The starting design is an antibody Fv directed at a MarR family protein from Streptosporangiales.

Target sequence: MSELDHGIADLNGDQAAVFQAVSYLESGPAGPGDLEQIARRAGLDRERASRALDELMGPLGLVTAVEDPNSARGHAVYRVQSLG

Starting design: VH: EVQLLESGGGLVQPGGSLRLSCAASAFTFDESYMSWVRQAPGKGLEWVSSILITSSVTYYADSVKGRFTISRDNSKNTLYLQMNSLRAEDTAVYYCARLLFFGSSNDIGVYVWGQGTTVTVSS VL: QAVLTQPASLSASPGASASLTCTLRSGFSVGKYSIYWYQQKPGSPPQYLLRYISDSNKQQGSGVPSRFSGSKDASANAGILLISGLQSEDEADYYCMINQKNKYVFGGGTKLTVL

Structure prediction before any mutation:
Amino acid sequence: MSELDHGIADLNGDQAAVFQAVSYLESGPAGPGDLEQIARRAGLDRERASRALDELMGPLGLVTAVEDPNSARGHAVYRVQSLG
Amino acid sequence: EVQLLESGGGLVQPGGSLRLSCAASAFTFDESYMSWVRQAPGKGLEWVSSILITSSVTYYADSVKGRFTISRDNSKNTLYLQMNSLRAEDTAVYYCARLLFFGSSNDIGVYVWGQGTTVTVSS
Amino acid sequence: QAVLTQPASLSASPGASASLTCTLRSGFSVGKYSIYWYQQKPGSPPQYLLRYISDSNKQQGSGVPSRFSGSKDASANAGILLISGLQSEDEADYYCMINQKNKYVFGGGTKLTVL
């Protein structure tokens, strides 16, 4: 409980923007967004979005990569990690 | 077809350094997690290091931590392993490997493997 | 002690079945992990075979024959690779692996001989 509280509350600006973009796109009609869509929605260039996304997927554990069901094999889309 | 081609292996003395490269093609490199896995002669597979989609998040086996540095240059579709303070026990075939995603979250562990490059640490 | 333990060797006859085990060390529960299986033939890199969490969450590698299957034995704390209808081409080294928070752990491997 306390570690989860720190995870979300401790996001820096880029991490917060990317997390919100992932969540926004995932709930939209097209489903989870790819890196380009996330960067555009977050208002970040690709490099900043990628670094924030890595932190959200690795140490923070708030986002996960999945296979894009609508694209060629190997293309990733991103969604909010289930607290499960 | 996904291709991973390792290079930079060779013979080096204990205490020496070597940089391995892995050229990637036929997939979206900057959206793929990557790893180095090694295999000593006649021995099993040993995970060495992993890197997420940038060089900012990396993971290391305890046996190499502090000596090896994984990195990537996404503009060149290239993965690197800088190996310093090499020891005889680092002698192995080093495989570049790509992690694939399947289905739902947090279930990442499917590797597509390169052909490997041989590192021999011997006096 | 090793996190994943596999028997060093196993022999079986053509047409028979082989059951390859991958036992997790105390402190790791097999129910919590996807068990990944790899085949390696001499002189070649490993090849992905399959992954097993549960009967409803499993995946067969591309081109891997259906005679390869995964399961778990919870009482033994082990993942299992079953190879039925053994063929001479199945003679290889087999590795299990788990993903522990982006750190990967391989078993020591089992050399399967088909006699």

All structures and binding outcomes here come from computed predictions of the interface, not from measurement. Residues are numbered sequentially along each chain.

The design sits on the target through its heavy-chain loops. In CDR-H1, heavy D30 and E31 form salt bridges with target R46, while heavy Y33 rests on target M57. In CDR-H2, heavy L52, I53, T54 and V57 gather around target D54, on a helix. In CDR-H3, heavy F101 lies across target strand residues A65, V66 and E67.

## Candidate 1: heavy G103→L

Heavy G103, in CDR-H3, only grazes target V66. With leucine there, computed binding goes down. The larger side chain makes just marginal contact with target V66 and E67, so it may cost the loop glycine's flexibility for little return.

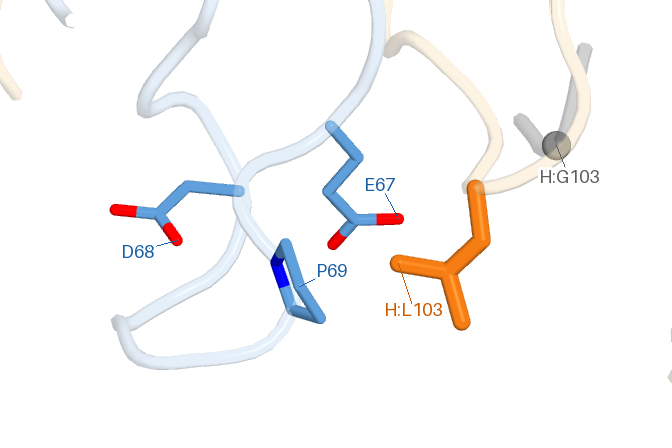
Heavy G103→L near target E67, D68 and P69, with the old side chain gray, the new one orange and target residues blue. Each close-up shows one of several predicted models, with close polar atoms joined by dashes; the description keeps to bonds found in a majority of the models.

## Candidate 2: heavy E31→Q + L52→Y + S104→P

Heavy E31 touches target L35, pairs with R46 and hydrogen-bonds to H75 and the A76 backbone. Heavy L52 rests on target D54, and heavy S104, in CDR-H3, brushes target V66. The modelled interface improves, making this the best design so far.

Heavy Q31 keeps only target L35, heavy Y52 spreads over target D54, M57 and G58, and heavy P104 skims target T64. The tyrosine's broader coverage of the helix is a plausible contributor, but this candidate cannot separate the three replacements.

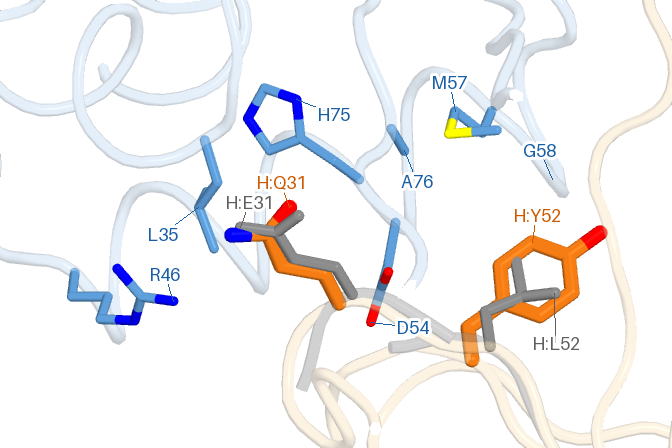
Heavy E31→Q + L52→Y with target L35, R46, D54, M57, G58, H75 and A76.

## Candidate 3: heavy Q31→E

Heavy Q31 touches only target L35. Restoring glutamate has a positive predicted effect, and it is carried forward with heavy Y52 and P104. The salt bridge to target R46 returns; since the two side chains are similar in size, charge is the likely reason.

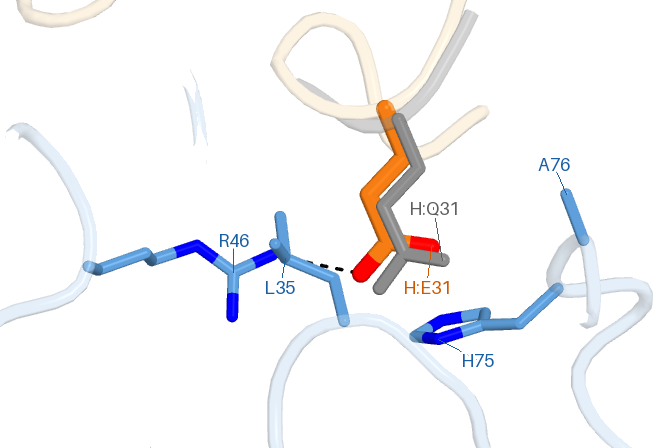
Heavy Q31→E with target L35, R46, H75 and A76.

## Candidate 4: heavy Y52→L + I53→M + F101→G

Heavy Y52 covers target D54, M57 and G58, heavy I53 meets target S50 and D54, and heavy F101 spans target M57, A65 to E67, and A76. Predicted binding is essentially unchanged, and candidate 3 remains the best design so far.

Heavy L52 keeps only target D54, heavy M53 adds target L53, and heavy G101 has no stable contact. The pose shifts and heavy F102 settles onto target A65 and V66, which may offset the losses.

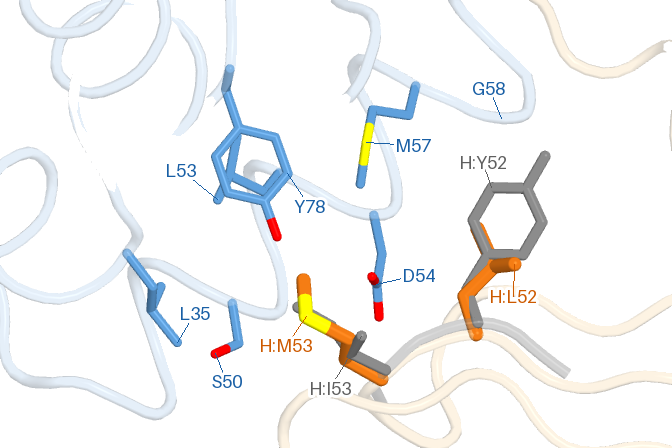
Heavy Y52→L + I53→M with target residues including S50, L53, D54, M57 and G58.

## Candidate 5: heavy Y52→D + Y59→R + G103→D

Besides the helix-covering heavy Y52, this alters two peripheral residues: heavy Y59 in CDR-H2, near target G58 and P59, and heavy G103, near target T64 to V66. Computed binding goes down sharply, and no reliable pose emerges. Added carboxylates near target D54 and E67 could be repelled, though no single replacement can be blamed.

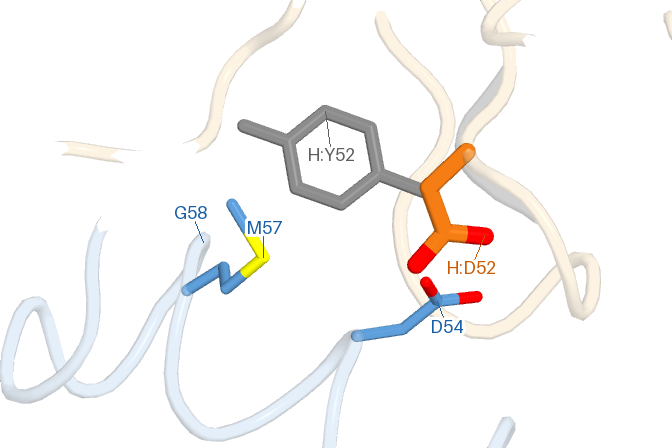
Heavy Y52→D, laid onto the earlier design's pose, with target D54, M57 and G58.

## Candidate 6: heavy T54→V + S56→T + F101→W

Heavy T54 hydrogen-bonds to target D54 and, like heavy S56, touches target R51; heavy F101 lies on the target strand. The predicted effect is strongly negative, and the antibody cannot be placed with confidence. Valine lacks threonine's hydroxyl and tryptophan may be too bulky, but neither explanation is tested alone.

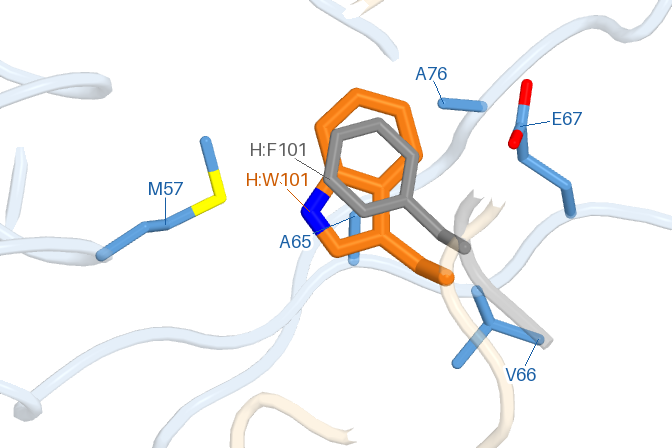
Heavy F101→W with target M57, A65, V66, E67 and A76.

## Candidate 7: heavy Y52→L

Heavy Y52, lying over target D54, M57 and G58, is now replaced alone. The modelled interface deteriorates markedly. Leucine reaches only target D54, and heavy F101 also loses target M57. The aromatic ring appears to cover helix surface that leucine cannot.

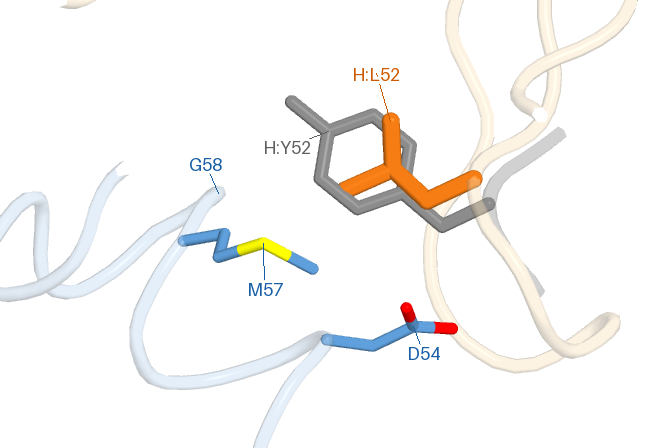
Heavy Y52→L with target D54, M57 and G58.

## Candidate 8: heavy Y59→R

Heavy Y59 makes only glancing contact with target G58 and P59. With arginine, predicted binding is greatly reduced. Its own contacts are similarly faint, while heavy Y52 loses target M57. Heavy Y59 may help position the loop, but the contacts do not explain so large a drop.

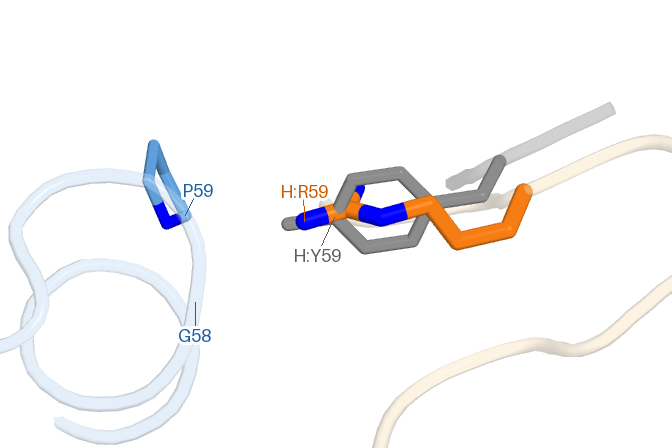
Heavy Y59→R with target G58 and P59.

## Candidate 9: heavy D30→Y

Heavy D30 forms a salt bridge with target R46. Computed binding goes down with tyrosine. The ring lies against target L35 and R46 and hydrogen-bonds to the latter, but heavy E31 loses its own salt bridge. The new packing probably cannot repay the loss of both charge pairs.

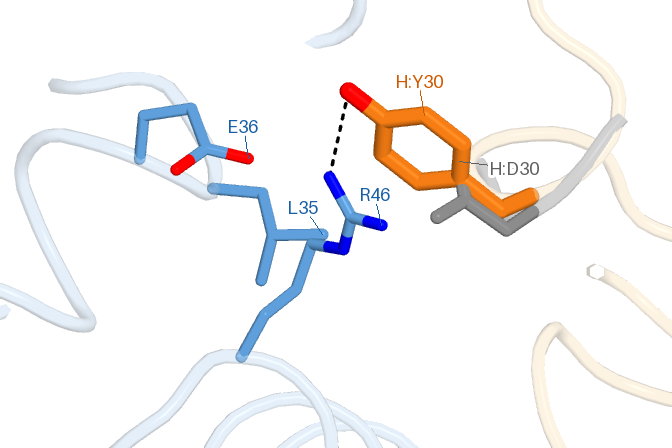
Heavy D30→Y with target L35, E36 and R46.

## Candidate 10: heavy D30→Q

The same partner of target R46, heavy D30, becomes a neutral amide. The predicted effect is about neutral, and the replacement is not kept. Glutamine hardly reaches target R46, and heavy I53 loses packing against target S50 and D54. The salt bridge from heavy E31 may be enough.

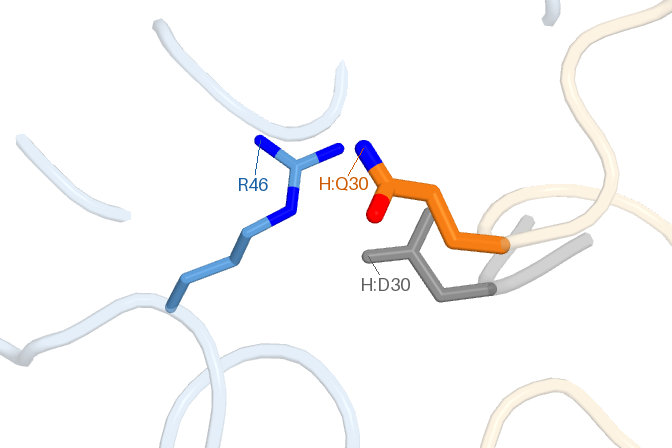
Heavy D30→Q with target R46.

## Candidate 11: heavy E31→R

Heavy E31 rests on target L35 and pairs with target R46. When its charge is reversed, the modelled interface deteriorates severely. Arginine finds a salt bridge to target E36 and a hydrogen bond to target H75, but puts positive charge beside target R46. That repulsion, with lost helix packing by heavy I53, likely outweighs the gains.

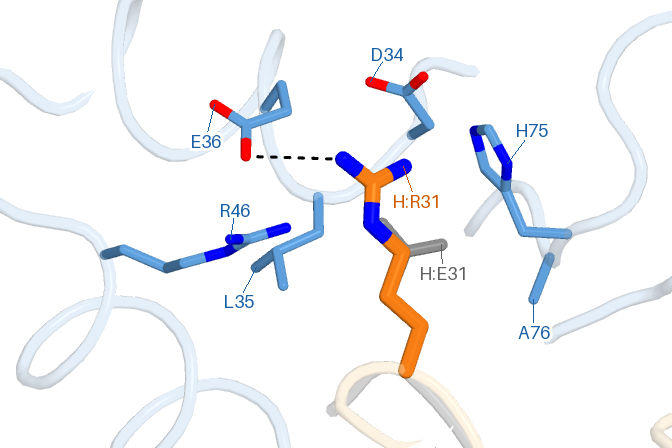
Heavy E31→R with target D34, L35, E36, R46, H75 and A76.

## Candidate 12: heavy D30→S

A small hydroxyl side chain replaces heavy D30, which pairs with target R46. Computed binding holds roughly level, so aspartate stays. Serine hydrogen-bonds to target R46, again suggesting that this position need not be charged while heavy E31 keeps its salt bridge.

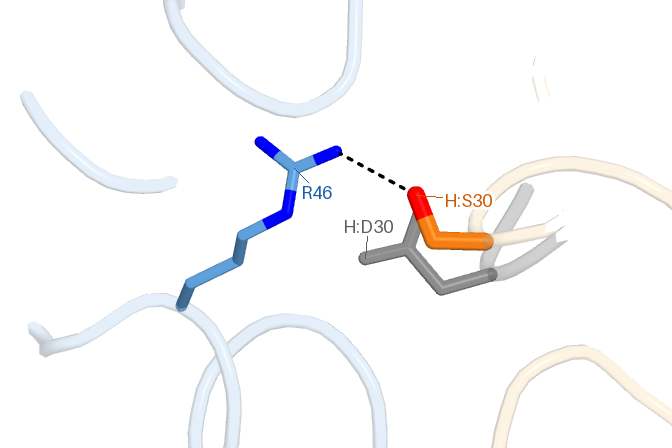
Heavy D30→S with target R46.

## Candidate 13: heavy G103→S

Heavy G103 skims target T64, A65 and V66. The predicted effect of serine is negative. Only a faint contact with target V66 remains. Since leucine also fares worse, the loop seems to need glycine's small size or backbone freedom beside the strand.

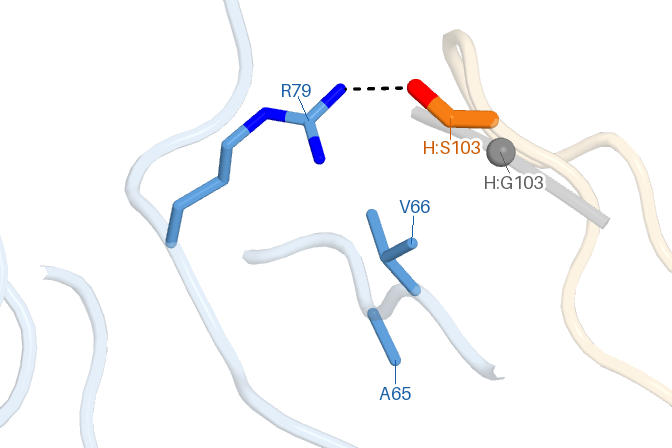
Heavy G103→S with target A65, V66 and R79.

## Candidate 14: heavy T54→S

Heavy T54 touches target S50 and R51 and hydrogen-bonds to target D54 through both backbone and side chain. Predicted binding is improved, and this becomes the best design so far.

Serine keeps both hydrogen bonds and the contact with target R51. New hydrogen bonds join heavy Y33 to target D54 and the backbones of heavy G103 and target A65, although some contacts lapse, including heavy Y52 with target M57. Dropping the methyl while keeping the hydroxyl may let the loops settle more favorably.

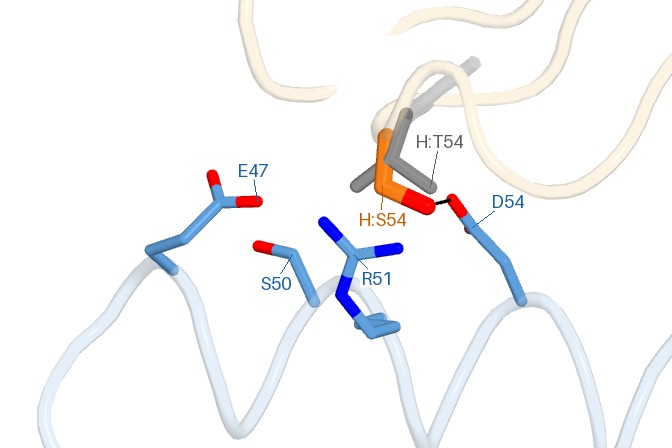
Heavy T54→S with target E47, S50, R51 and D54.

## Candidate 15: heavy Y111→P

Heavy Y111, in CDR-H3, lies against target loop residue P69 and hydrogen-bonds to its backbone. Computed binding goes down steeply, leaving no dependable pose. Proline offers neither the aromatic ring nor the hydroxyl, and it may also distort CDR-H3.

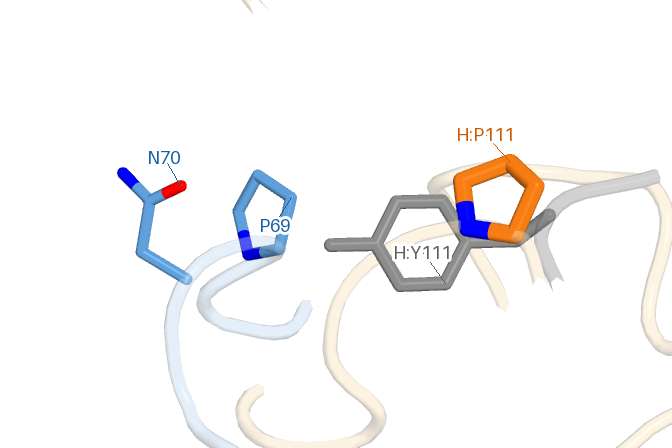
Heavy Y111→P, laid onto the earlier design's pose, with target P69 and N70.

## Candidate 16: heavy Y52→L

With heavy S54 in place, heavy Y52 contacts target D54 and G58. Predicted binding is again greatly reduced by leucine. It retains only target D54, and CDR-H1 loses contacts with target R73 and a hydrogen bond to target D54. Both single leucine replacements here give up target G58, suggesting that this reach matters.

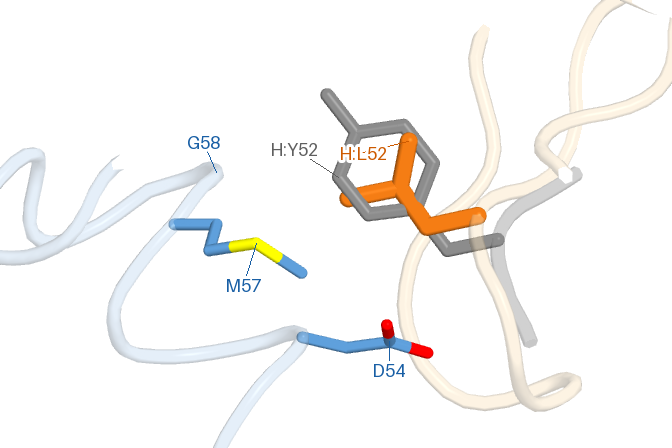
Heavy Y52→L beside target D54, M57 and G58.

## The resulting design

Candidate 14 is the best overall. It differs from the start by heavy L52→Y + T54→S + S104→P, with greatly improved predicted binding and a confidently modelled interface.

Final design: VH: EVQLLESGGGLVQPGGSLRLSCAASAFTFDESYMSWVRQAPGKGLEWVSSIYISSSVTYYADSVKGRFTISRDNSKNTLYLQMNSLRAEDTAVYYCARLLFFGPSNDIGVYVWGQGTTVTVSS VL: QAVLTQPASLSASPGASASLTCTLRSGFSVGKYSIYWYQQKPGSPPQYLLRYISDSNKQQGSGVPSRFSGSKDASANAGILLISGLQSEDEADYYCMINQKNKYVFGGGTKLTVL

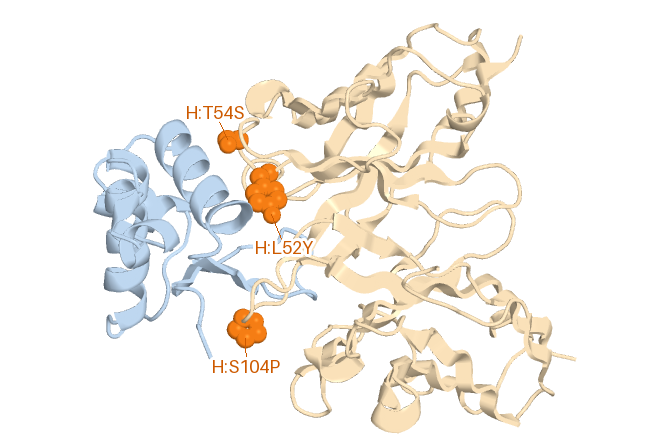
The whole final complex, with the target pale blue, the binder pale orange and side chains that differ from the start as orange spheres.

The predictions favor a binder that engages three parts of this target. Near target R46, they favor glutamate at heavy 31, while heavy 30 accepts aspartate, serine or glutamine. On the helix around target D54, they favor tyrosine at heavy 52, the small hydroxyl of serine at heavy 54, and tyrosine over arginine at heavy 59. Along the target's strand and following loop, they favor glycine at heavy 103 and tyrosine at heavy 111. Heavy F101 supplies the strand packing, though heavy F102 may substitute in a shifted pose; the contribution of heavy P104 is never isolated.

The changes to avoid, by the same predictions, are positive charge beside target R46, a bulky ring at heavy 30, leucine alone at heavy 52, a side chain at heavy 103 and proline at heavy 111.